Designing a minibinder for 2-amino-4-hydroxy-6-hydroxymethyldihydropteridine diphosphokinase from Negativicutes

Target sequence: MIALGLGSNLDTLGRTREQNIAHAIELLDQHPQIKVKQISSLYETEPVGLKEQPNFLNAAVSIMTSLAPEELLNVCLDIEKQMGRIREVRWGPRNIDIDLLVYDDIQIITNTLELPHPRVPERRFVLIPLREIAGNEPVYKGLTVDELLRKTPDHTAITFYGPLNFSGQRNADGPQ

Starting binder, 67 residues: MSDEEYREILDELFDEEGEDLFYKFRYRYRQSGKYVEDGNPEEPYDSAKRYFPDEFDEFMRRYRRRR

Structure prediction before any mutation:
Amino acid sequence: MIALGLGSNLDTLGRTREQNIAHAIELLDQHPQIKVKQISSLYETEPVGLKEQPNFLNAAVSIMTSLAPEELLNVCLDIEKQMGRIREVRWGPRNIDIDLLVYDDIQIITNTLELPHPRVPERRFVLIPLREIAGNEPVYKGLTVDELLRKTPDHTAITFYGPLNFSGQRNADGPQ
Amino acid sequence: MSDEEYREILDELFDEEGEDLFYKFRYRYRQSGKYVEDGNPEEPYDSAKRYFPDEFDEFMRRYRRRR
């Protein structure tokens, strides 16, 4: 399985956090070598101790692609950059994060990329949406999402936010 | 060298190669979990220098040679 995590905690001009995630998925699916397969529900994480920061919305998607891992990274970063170009500040804050989580059984550690994503075992805001699309497939060093959720030291509260509507694919069947 | 001078150097590095490498540093930093998300993101120049000093120094040496 090839899976990406998407996150947004910052509205942009003309888009909410939910719309940022949906727009990123549209841009991924429009790429000639990428097809979005399954899309999770949206989940919300309330920051503990953070008073004025908006909560994150998170989702996960699975894709089919002919792109190699570094080529896929380049596409994801170009999408993040394109979505950020509405701002006057060239090096400004992000309104969307697109994280490569797992790329089949490939393991990579370079200065620019690590796969599987090194923080997957530690992040419920990744694991919970990923569970909707992964089934029983290994996603991290031979472990399934259910195995990782049982072992994770992360106790962050994660709230179901709602379904993510995308016209090209049906959402994964997730509990509410 | 002041942080403002550093920023000017990185802004001069804003050709296609420099931009690509900078966004890759920011991505790798994000994967590391060292980034602090409090609604005020750390300046990209400081992040690269602080958390990936060898990669940052290599990038600066390569880019200065190109002029």
């Amino acid at each position: 399985m090839i899976a990406l995590g998407l996150g947004s905690n910052l509205d942009t001009l003309g888009r909410t956090r939910e719309q940022n995630i949906a727009h990123a998925i549209e841009l991924l699916d429009q790429h000639p070598q990428i097809k979005v397969k399954q899309i999770s529900s949206l989940y919300e994480t309330e920051p503990v101790g953070l008073k004025e920061q908006p909560n994150f919305l998170n989702a996960a998607v699975s894709i089919m692609t002919s792109l190699a891992p570094e080529e896929l990274l380049n596409v994801c970063l170009d999408i993040e950059k394109q979505m950020g170009r509405i701002r006057e500040v060239r090096w400004g804050p992000r309104n969307i994060d697109i994280d490569l989580l797992v790329y089949d059984d490939i393991q990579i550690i370079t200065n620019t990329l690590e796969l599987p994503h090194p923080r997957v075992p530690e992040r419920r805001f990744v694991l919970i949406p990923l569970r909707e699309i992964a089934g029983n497939e290994p996603v991290y060093k031979g472990l399934t999402v259910d195995e990782l959720l049982r072992k994770t030291p992360d106790h962050t509260a994660i709230t179901f936010y709602g379904p993510l509507n995308f016209s090209g694919q049906r959402n994964a069947d997730g509990p509410q | 060298m002041s942080d403002e001078e550093y920023r000017e150097i990185l802004d001069e590095l804003f050709d296609e190669e420099g931009e690509d490498l900078f966004y890759k540093f920011r991505y790798r930093y994000r994967q590391s979990g060292k980034y602090v998300e409090d609604g005020n993101p750390e300046e990209p120049y400081d992040s690269a220098k602080r958390y990936f000093p060898d990669e940052f120094d290599e990038f600066m040496r390569r880019y200065r040679r190109r002029r």

Nothing here is measured in the laboratory; all structures and binding effects are computational predictions.

Candidate 1. Is the p.Asp38Asn variant of the starting binder, our initial baseline, predicted to strengthen or weaken binding? Prediction: neither; binding stays about the same. Asp38 sits in a binder loop with no stable target contact, and its neutral counterpart Asn only grazes target Leu50. With so little contact, the charge probably matters little. The baseline stays.

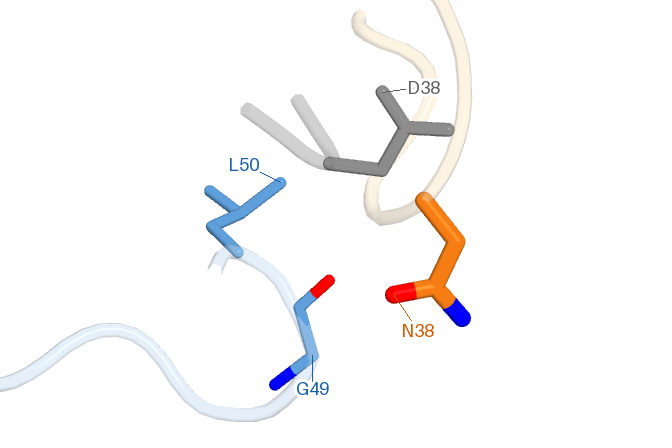
The p.Asp38Asn site near target Gly49 and Leu50, with the old binder overlaid on the new pose, the old side chain gray, the new one orange and target residues blue. Throughout, dashed lines are the polar contacts of just the one model drawn; the description keeps to bonds found in a majority of the models.

Candidate 2. Any binding penalty from p.Gln31Arg? Prediction: yes, a penalty. In binder helix 2, Gln31 hydrogen-bonds to the backbone of target Glu114 and rests against Glu114, His117 and Pro118. With Arg, the binder cannot be placed reliably, so its new contacts are unknown. A longer, charged side chain may fit poorly where a neutral amide meets the backbone. The baseline keeps Gln31.

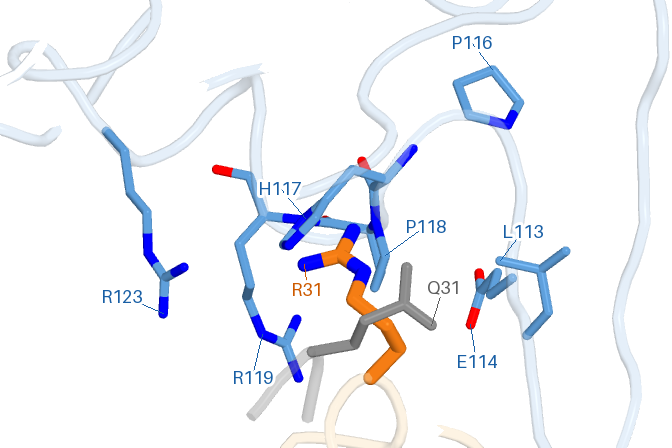
The p.Gln31Arg variant overlaid on the earlier pose, with target Glu114, His117, Pro118 and Arg119.

Candidate 3. What is p.Glu37Asp likely to do to binding? Prediction: likely little or nothing. Glu37, in the binder loop, has no lasting contact with the target, while the shorter Asp forms a salt bridge with target Arg119. An ion pair on a mobile loop may gain little over contact with water. The mutation is not kept.

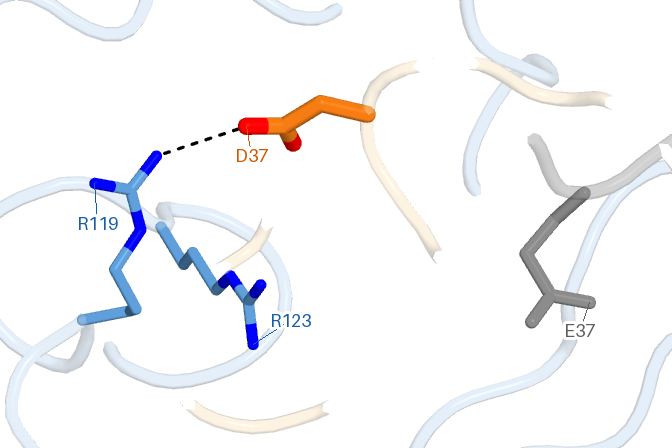
The p.Glu37Asp site with target Arg119 and Arg123, the old binder overlaid on the new pose.

Candidate 4. Is p.Tyr23Trp predicted to tighten or loosen binding? Prediction: neither, to any clear degree. Tyr23 in binder helix 2 lies against target Lys81 and hydrogen-bonds to the backbone of target Arg90. Trp gives up that bond but spreads across target Glu80, Lys81 and Arg94. Broader contact with these long side chains may offset the lost bond. Tyr23 stays.

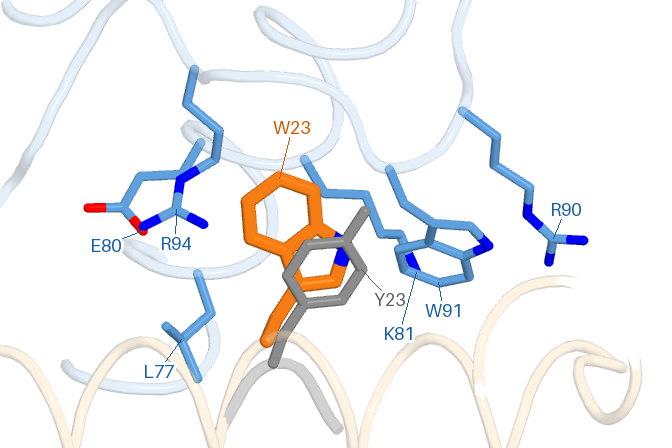
The p.Tyr23Trp site among target Glu80, Lys81, Arg90 and Arg94.

Candidate 5. Does p.Glu37Arg carry a binding penalty? Prediction: none, and no bonus either. Neither Glu nor Arg at this loop position holds a contact with the target. Elsewhere, binder Phe52 comes to rest against target Asn111 and Thr112, to no evident benefit. Together with the Asp variant, this suggests that position 37 is indifferent to charge. The baseline is unchanged.

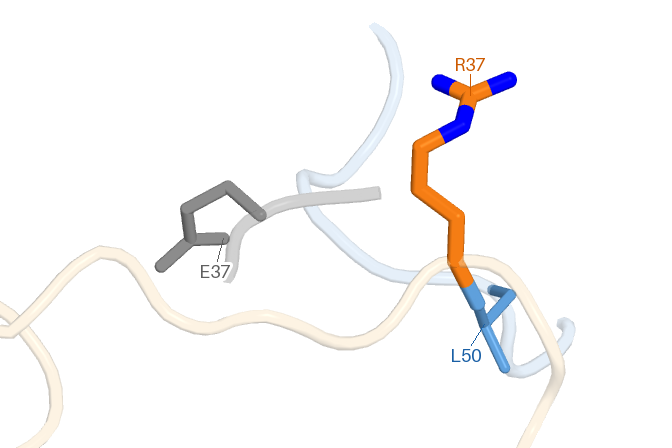
The p.Glu37Arg site and target Leu50, the old binder overlaid on the new pose.

Candidate 6. How is p.Tyr27Arg likely to affect binding? Prediction: it likely diminishes it. Tyr27 in binder helix 2 nestles against target Leu73 and Leu77 and hydrogen-bonds to the backbone of target Leu100. The Arg variant yields no trustworthy binding arrangement. Tyrosine offers a ring for the leucines and a hydroxyl for the backbone, whereas a charge is probably costly in so nonpolar a spot. Tyr27 is retained.

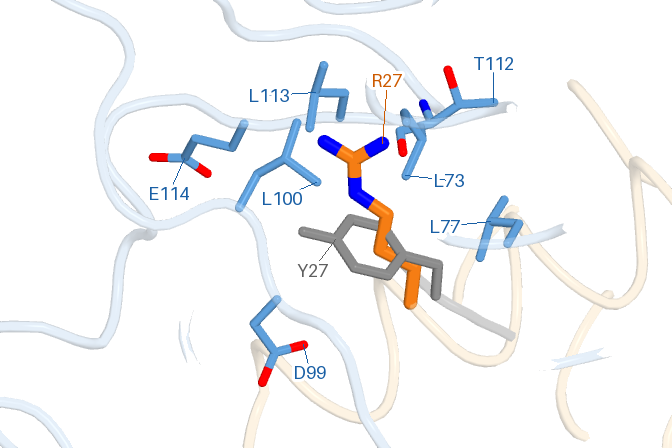
The p.Tyr27Arg variant overlaid on the earlier pose, with target Leu73, Leu77 and Leu100.

Candidate 7. Should p.Arg26Met strengthen or weaken binding? Prediction: neither; it stays much the same. Arg26 in binder helix 2 leans on target Arg94, and Met makes no persistent contact. Meanwhile, binder Asn40 gains a hydrogen bond to the backbone of target Arg94. Either the old contact between two positive side chains is worth little, or the new bond compensates. The baseline keeps Arg26.

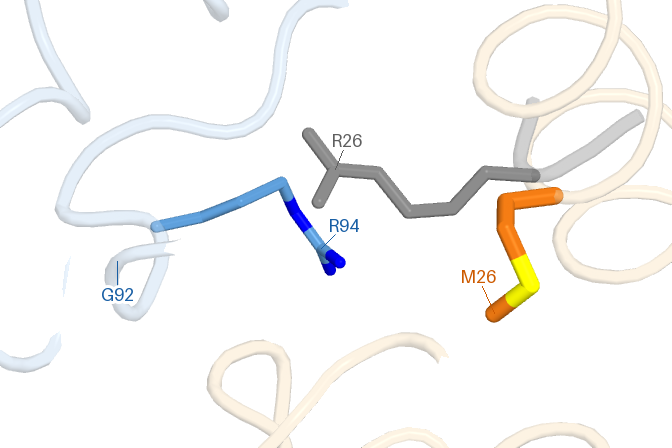
The p.Arg26Met site beside target Gly92 and Arg94.

Candidate 8. Any cost to binding from p.Glu19Asp? Prediction: none; it brings a large bonus. Glu19 in binder helix 2 lies against target Lys81, while the shorter Asp only brushes target Lys81 and Arg90. The larger changes occur nearby. Target Arg90 gains a backbone hydrogen bond with binder Asp11, a salt bridge with binder Asp15 and contact with binder Phe22, which leaves target Trp91. Binder Asp20 also escapes an unfavorable closeness to target Asp78. The benefit therefore seems indirect, perhaps because the shorter acid lets the binder settle around Arg90. This candidate becomes the baseline.

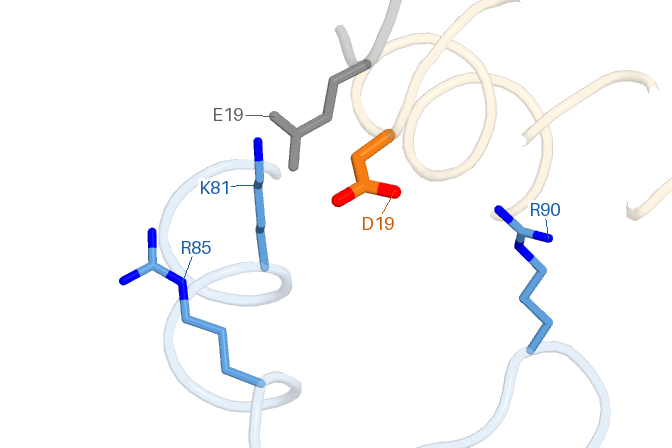
The p.Glu19Asp site with target Lys81, Arg85 and Arg90.

Candidate 9. What is p.Arg7Glu likely to do to binding? Prediction: likely diminish it greatly. In the new baseline, Arg7 of binder helix 1 lies against target Trp91. Glu instead touches target Arg90 and forms a salt bridge with it, and the binder shifts position. Binder Asp11 loses its hydrogen bonds with Arg90 and Trp91, and binder Asp15 loses its bridge to Arg90. The added acid may compete for an arginine that is already well paired. Arg7 stays.

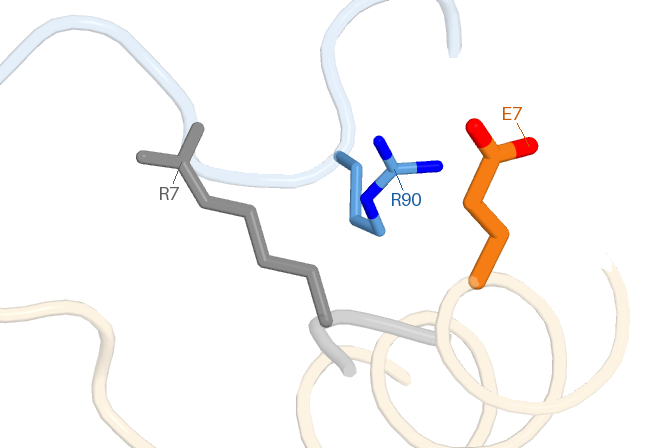
The p.Arg7Glu site and target Arg90, the old binder overlaid on the new pose.

Candidate 10. Is p.Arg30Lys predicted to strengthen or weaken binding? Prediction: to weaken it sharply. From binder helix 2, Arg30 forms salt bridges with target Glu80, Asp97 and Asp99 and hydrogen-bonds to the backbone of target Ile98, while its own backbone bonds to target Arg123. Lys keeps only the Asp97 bridge. Binder Arg7 also loses target Trp91, and binder Asp11 loses target Arg90. Charge alone appears insufficient: the broad guanidinium group of arginine can bond in several directions that the compact amine of lysine probably cannot cover. Arg30 is retained.

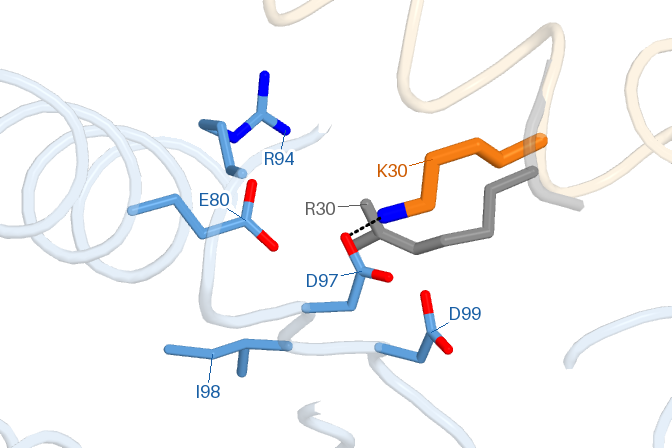
The p.Arg30Lys site among target Glu80, Asp97, Ile98 and Asp99.

Candidate 11. Any binding penalty from p.Asp20Asn? Prediction: yes, a large one. Asp20 in binder helix 2 forms a salt bridge with target Lys81, and neutral Asn holds no contact. Binder Asp19 takes over the bridge, but binder Asp11 loses its hydrogen bonds with target Arg90 and Trp91, and binder Phe14 leaves Trp91. Pairing Lys81 from position 20 may be what keeps helix 1 in register. The baseline keeps Asp20.

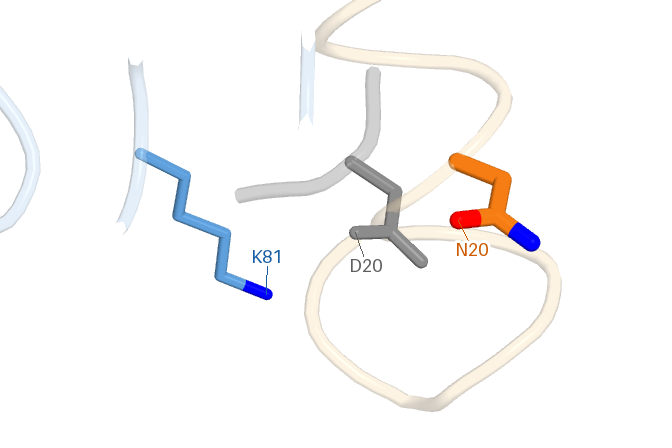
The p.Asp20Asn site and target Lys81.

Candidate 12. What effect is p.Pro44Met likely to have on binding? Prediction: it likely enhances it greatly. At this position in binder helix 3, both Pro and Met touch target Trp91. With Met, binder Asp11 and Phe22 also close against Trp91, while binder Phe25 leaves it. There are apparent costs: binder Tyr27 loses target Leu113, binder Arg28 loses its bond to the backbone of target Thr110, and binder Asp20 again approaches target Asp78. The contacts alone do not explain the size of the gain, though flexible, nonpolar Met may mold to the tryptophan ring better than rigid Pro. This candidate becomes the baseline, carrying Asp19 with it.

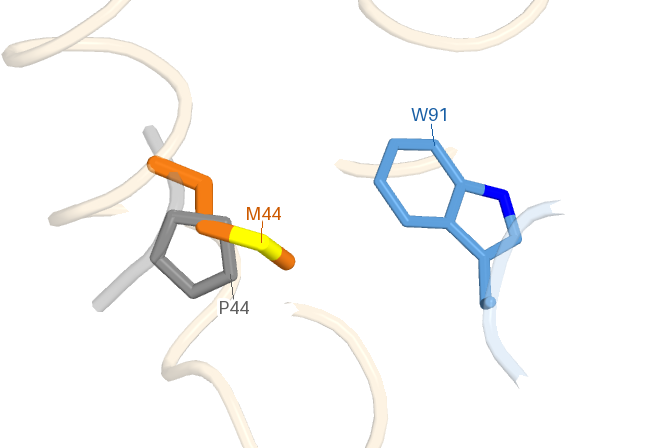
The p.Pro44Met site and target Trp91.

Candidate 13. Is p.Asp38Glu expected to tighten or loosen binding? Prediction: neither; it is about level with the baseline. Asp38 in the binder loop now rests against target Leu50, and the longer Glu only skims target Leu50 and Lys51, with no salt bridge. As with Asn earlier, the result suggests a peripheral position. Asp38 stays.

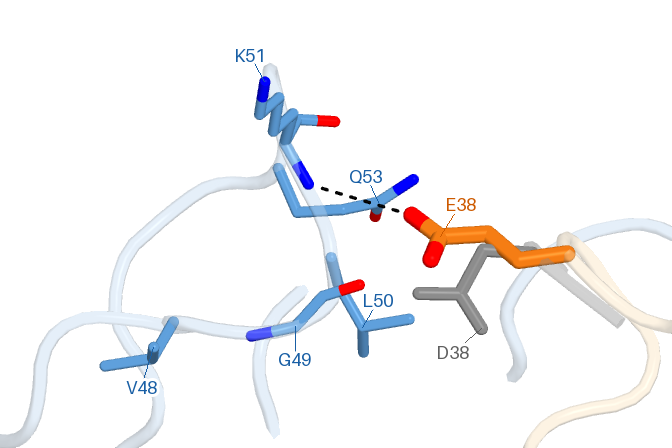
The p.Asp38Glu site near target Leu50, Lys51 and Gln53.

Candidate 14. Does binding pay a price for p.Asp11Asn? Prediction: no, and it earns no bonus either. Asp11 in binder helix 1 has a salt bridge and a backbone hydrogen bond with target Arg90, and both touches and hydrogen-bonds to target Trp91. Asn replaces the bridge with a hydrogen bond and preserves the rest, although binder Glu37 slips off target Gln53. Shape and hydrogen bonding seem to matter more here than charge. The baseline is unchanged.

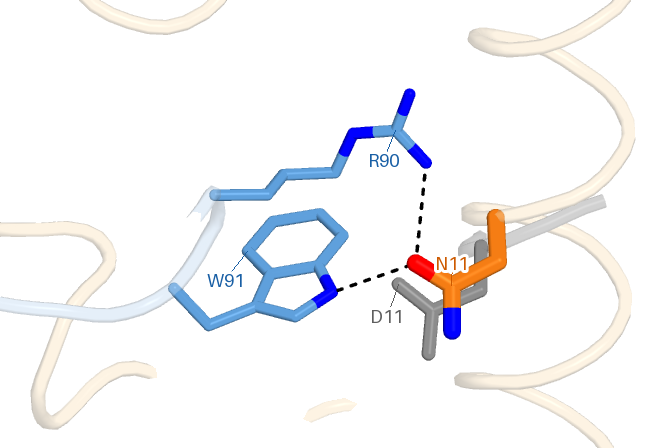
The p.Asp11Asn site with target Arg90 and Trp91.

Candidate 15. What is p.Leu10Met likely to do to binding? Prediction: likely very little. Leu and Met in binder helix 1 both lie against target Trp91, and their similar nonpolar bulk probably serves equally well. Elsewhere, binder Glu37 gains contact with target Pro93, binder Tyr23 and Arg26 lose their bonds to target Glu88, and binder Arg30 sits less closely against target Asp99. Leu10 is retained.

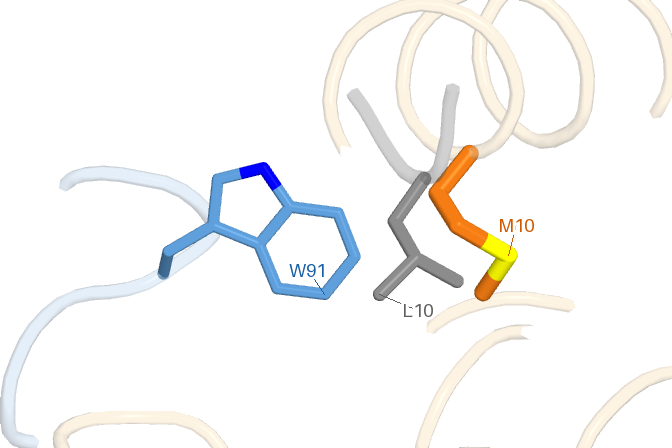
The p.Leu10Met site and target Trp91.

Candidate 16. Is p.Glu37Tyr predicted to strengthen or weaken binding? Prediction: neither; it stays about the same. In this baseline, Glu37 of the binder loop touches target Gln53 and Gly92 and forms a salt bridge with target Arg94. Tyr keeps the Gln53 and Gly92 contacts but not the bridge. With Asp and Arg also tolerated earlier, this side chain appears to contribute little. The mutation is not kept.

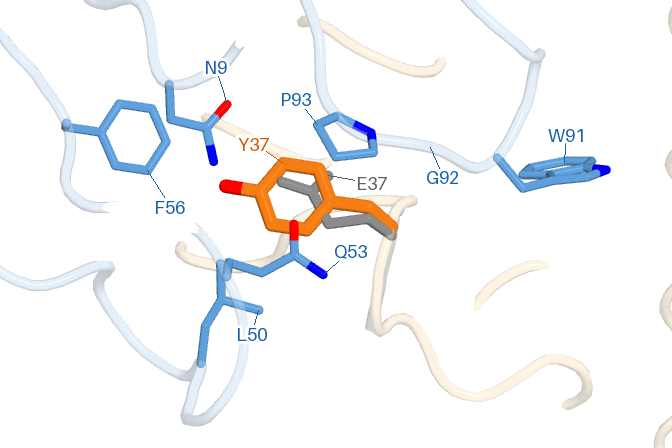
The p.Glu37Tyr site near target Gln53, Trp91, Gly92 and Pro93.

The best design overall is candidate 12, which combines p.Glu19Asp and p.Pro44Met. It is predicted to bind far better than the starting binder, and its interface is modelled with confidence.

Final sequence: MSDEEYREILDELFDEEGDDLFYKFRYRYRQSGKYVEDGNPEEMYDSAKRYFPDEFDEFMRRYRRRR

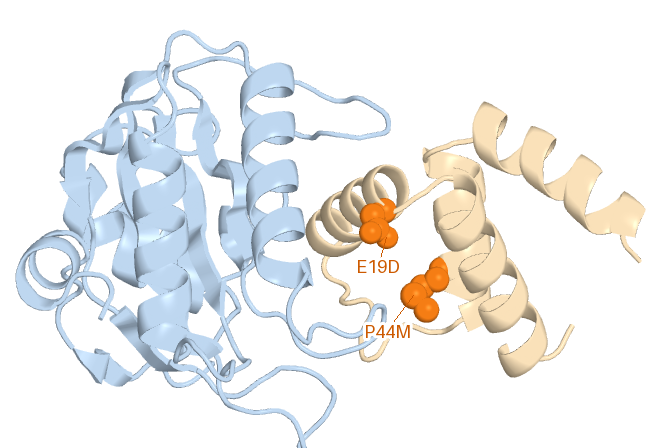
The whole final complex, with the target pale blue, the binder pale orange and the changed side chains, Asp19 and Met44, as orange spheres.

For this target, the predictions favor a binder anchored through helix 2. They favor Arg at binder position 30 for the acidic cluster of target Glu80, Asp97 and Asp99, Tyr at 27 for target Leu73, Leu77 and the Leu100 backbone, and Gln at 31 for the backbone of target Glu114. Binder position 20 does better with an acid facing target Lys81, and position 19 with Asp than with Glu.

The predictions also favor enclosing target Trp91 with binder Arg7, Leu or Met at 10, Phe14, Phe22, Val36 and Met44, although the phenylalanines and valine are not varied here. Beside it, target Arg90 pairs with binder Asp15 and with Asp or Asn at 11. Loop positions 37 and 38 tolerate every substitution tried. Trp at 23 and Met at 26 are tolerated in the starting binder, but Arg26 bridges target Glu80, Glu88 and Asp97 in the final design, so that freedom may not carry over.

The changes to avoid, according to the predictions, are Arg at binder position 27 or 31, Lys at 30, Asn at 20 and Glu at 7. A new salt bridge is not enough to earn a predicted gain, especially if it displaces the contacts around target Arg90 and Trp91.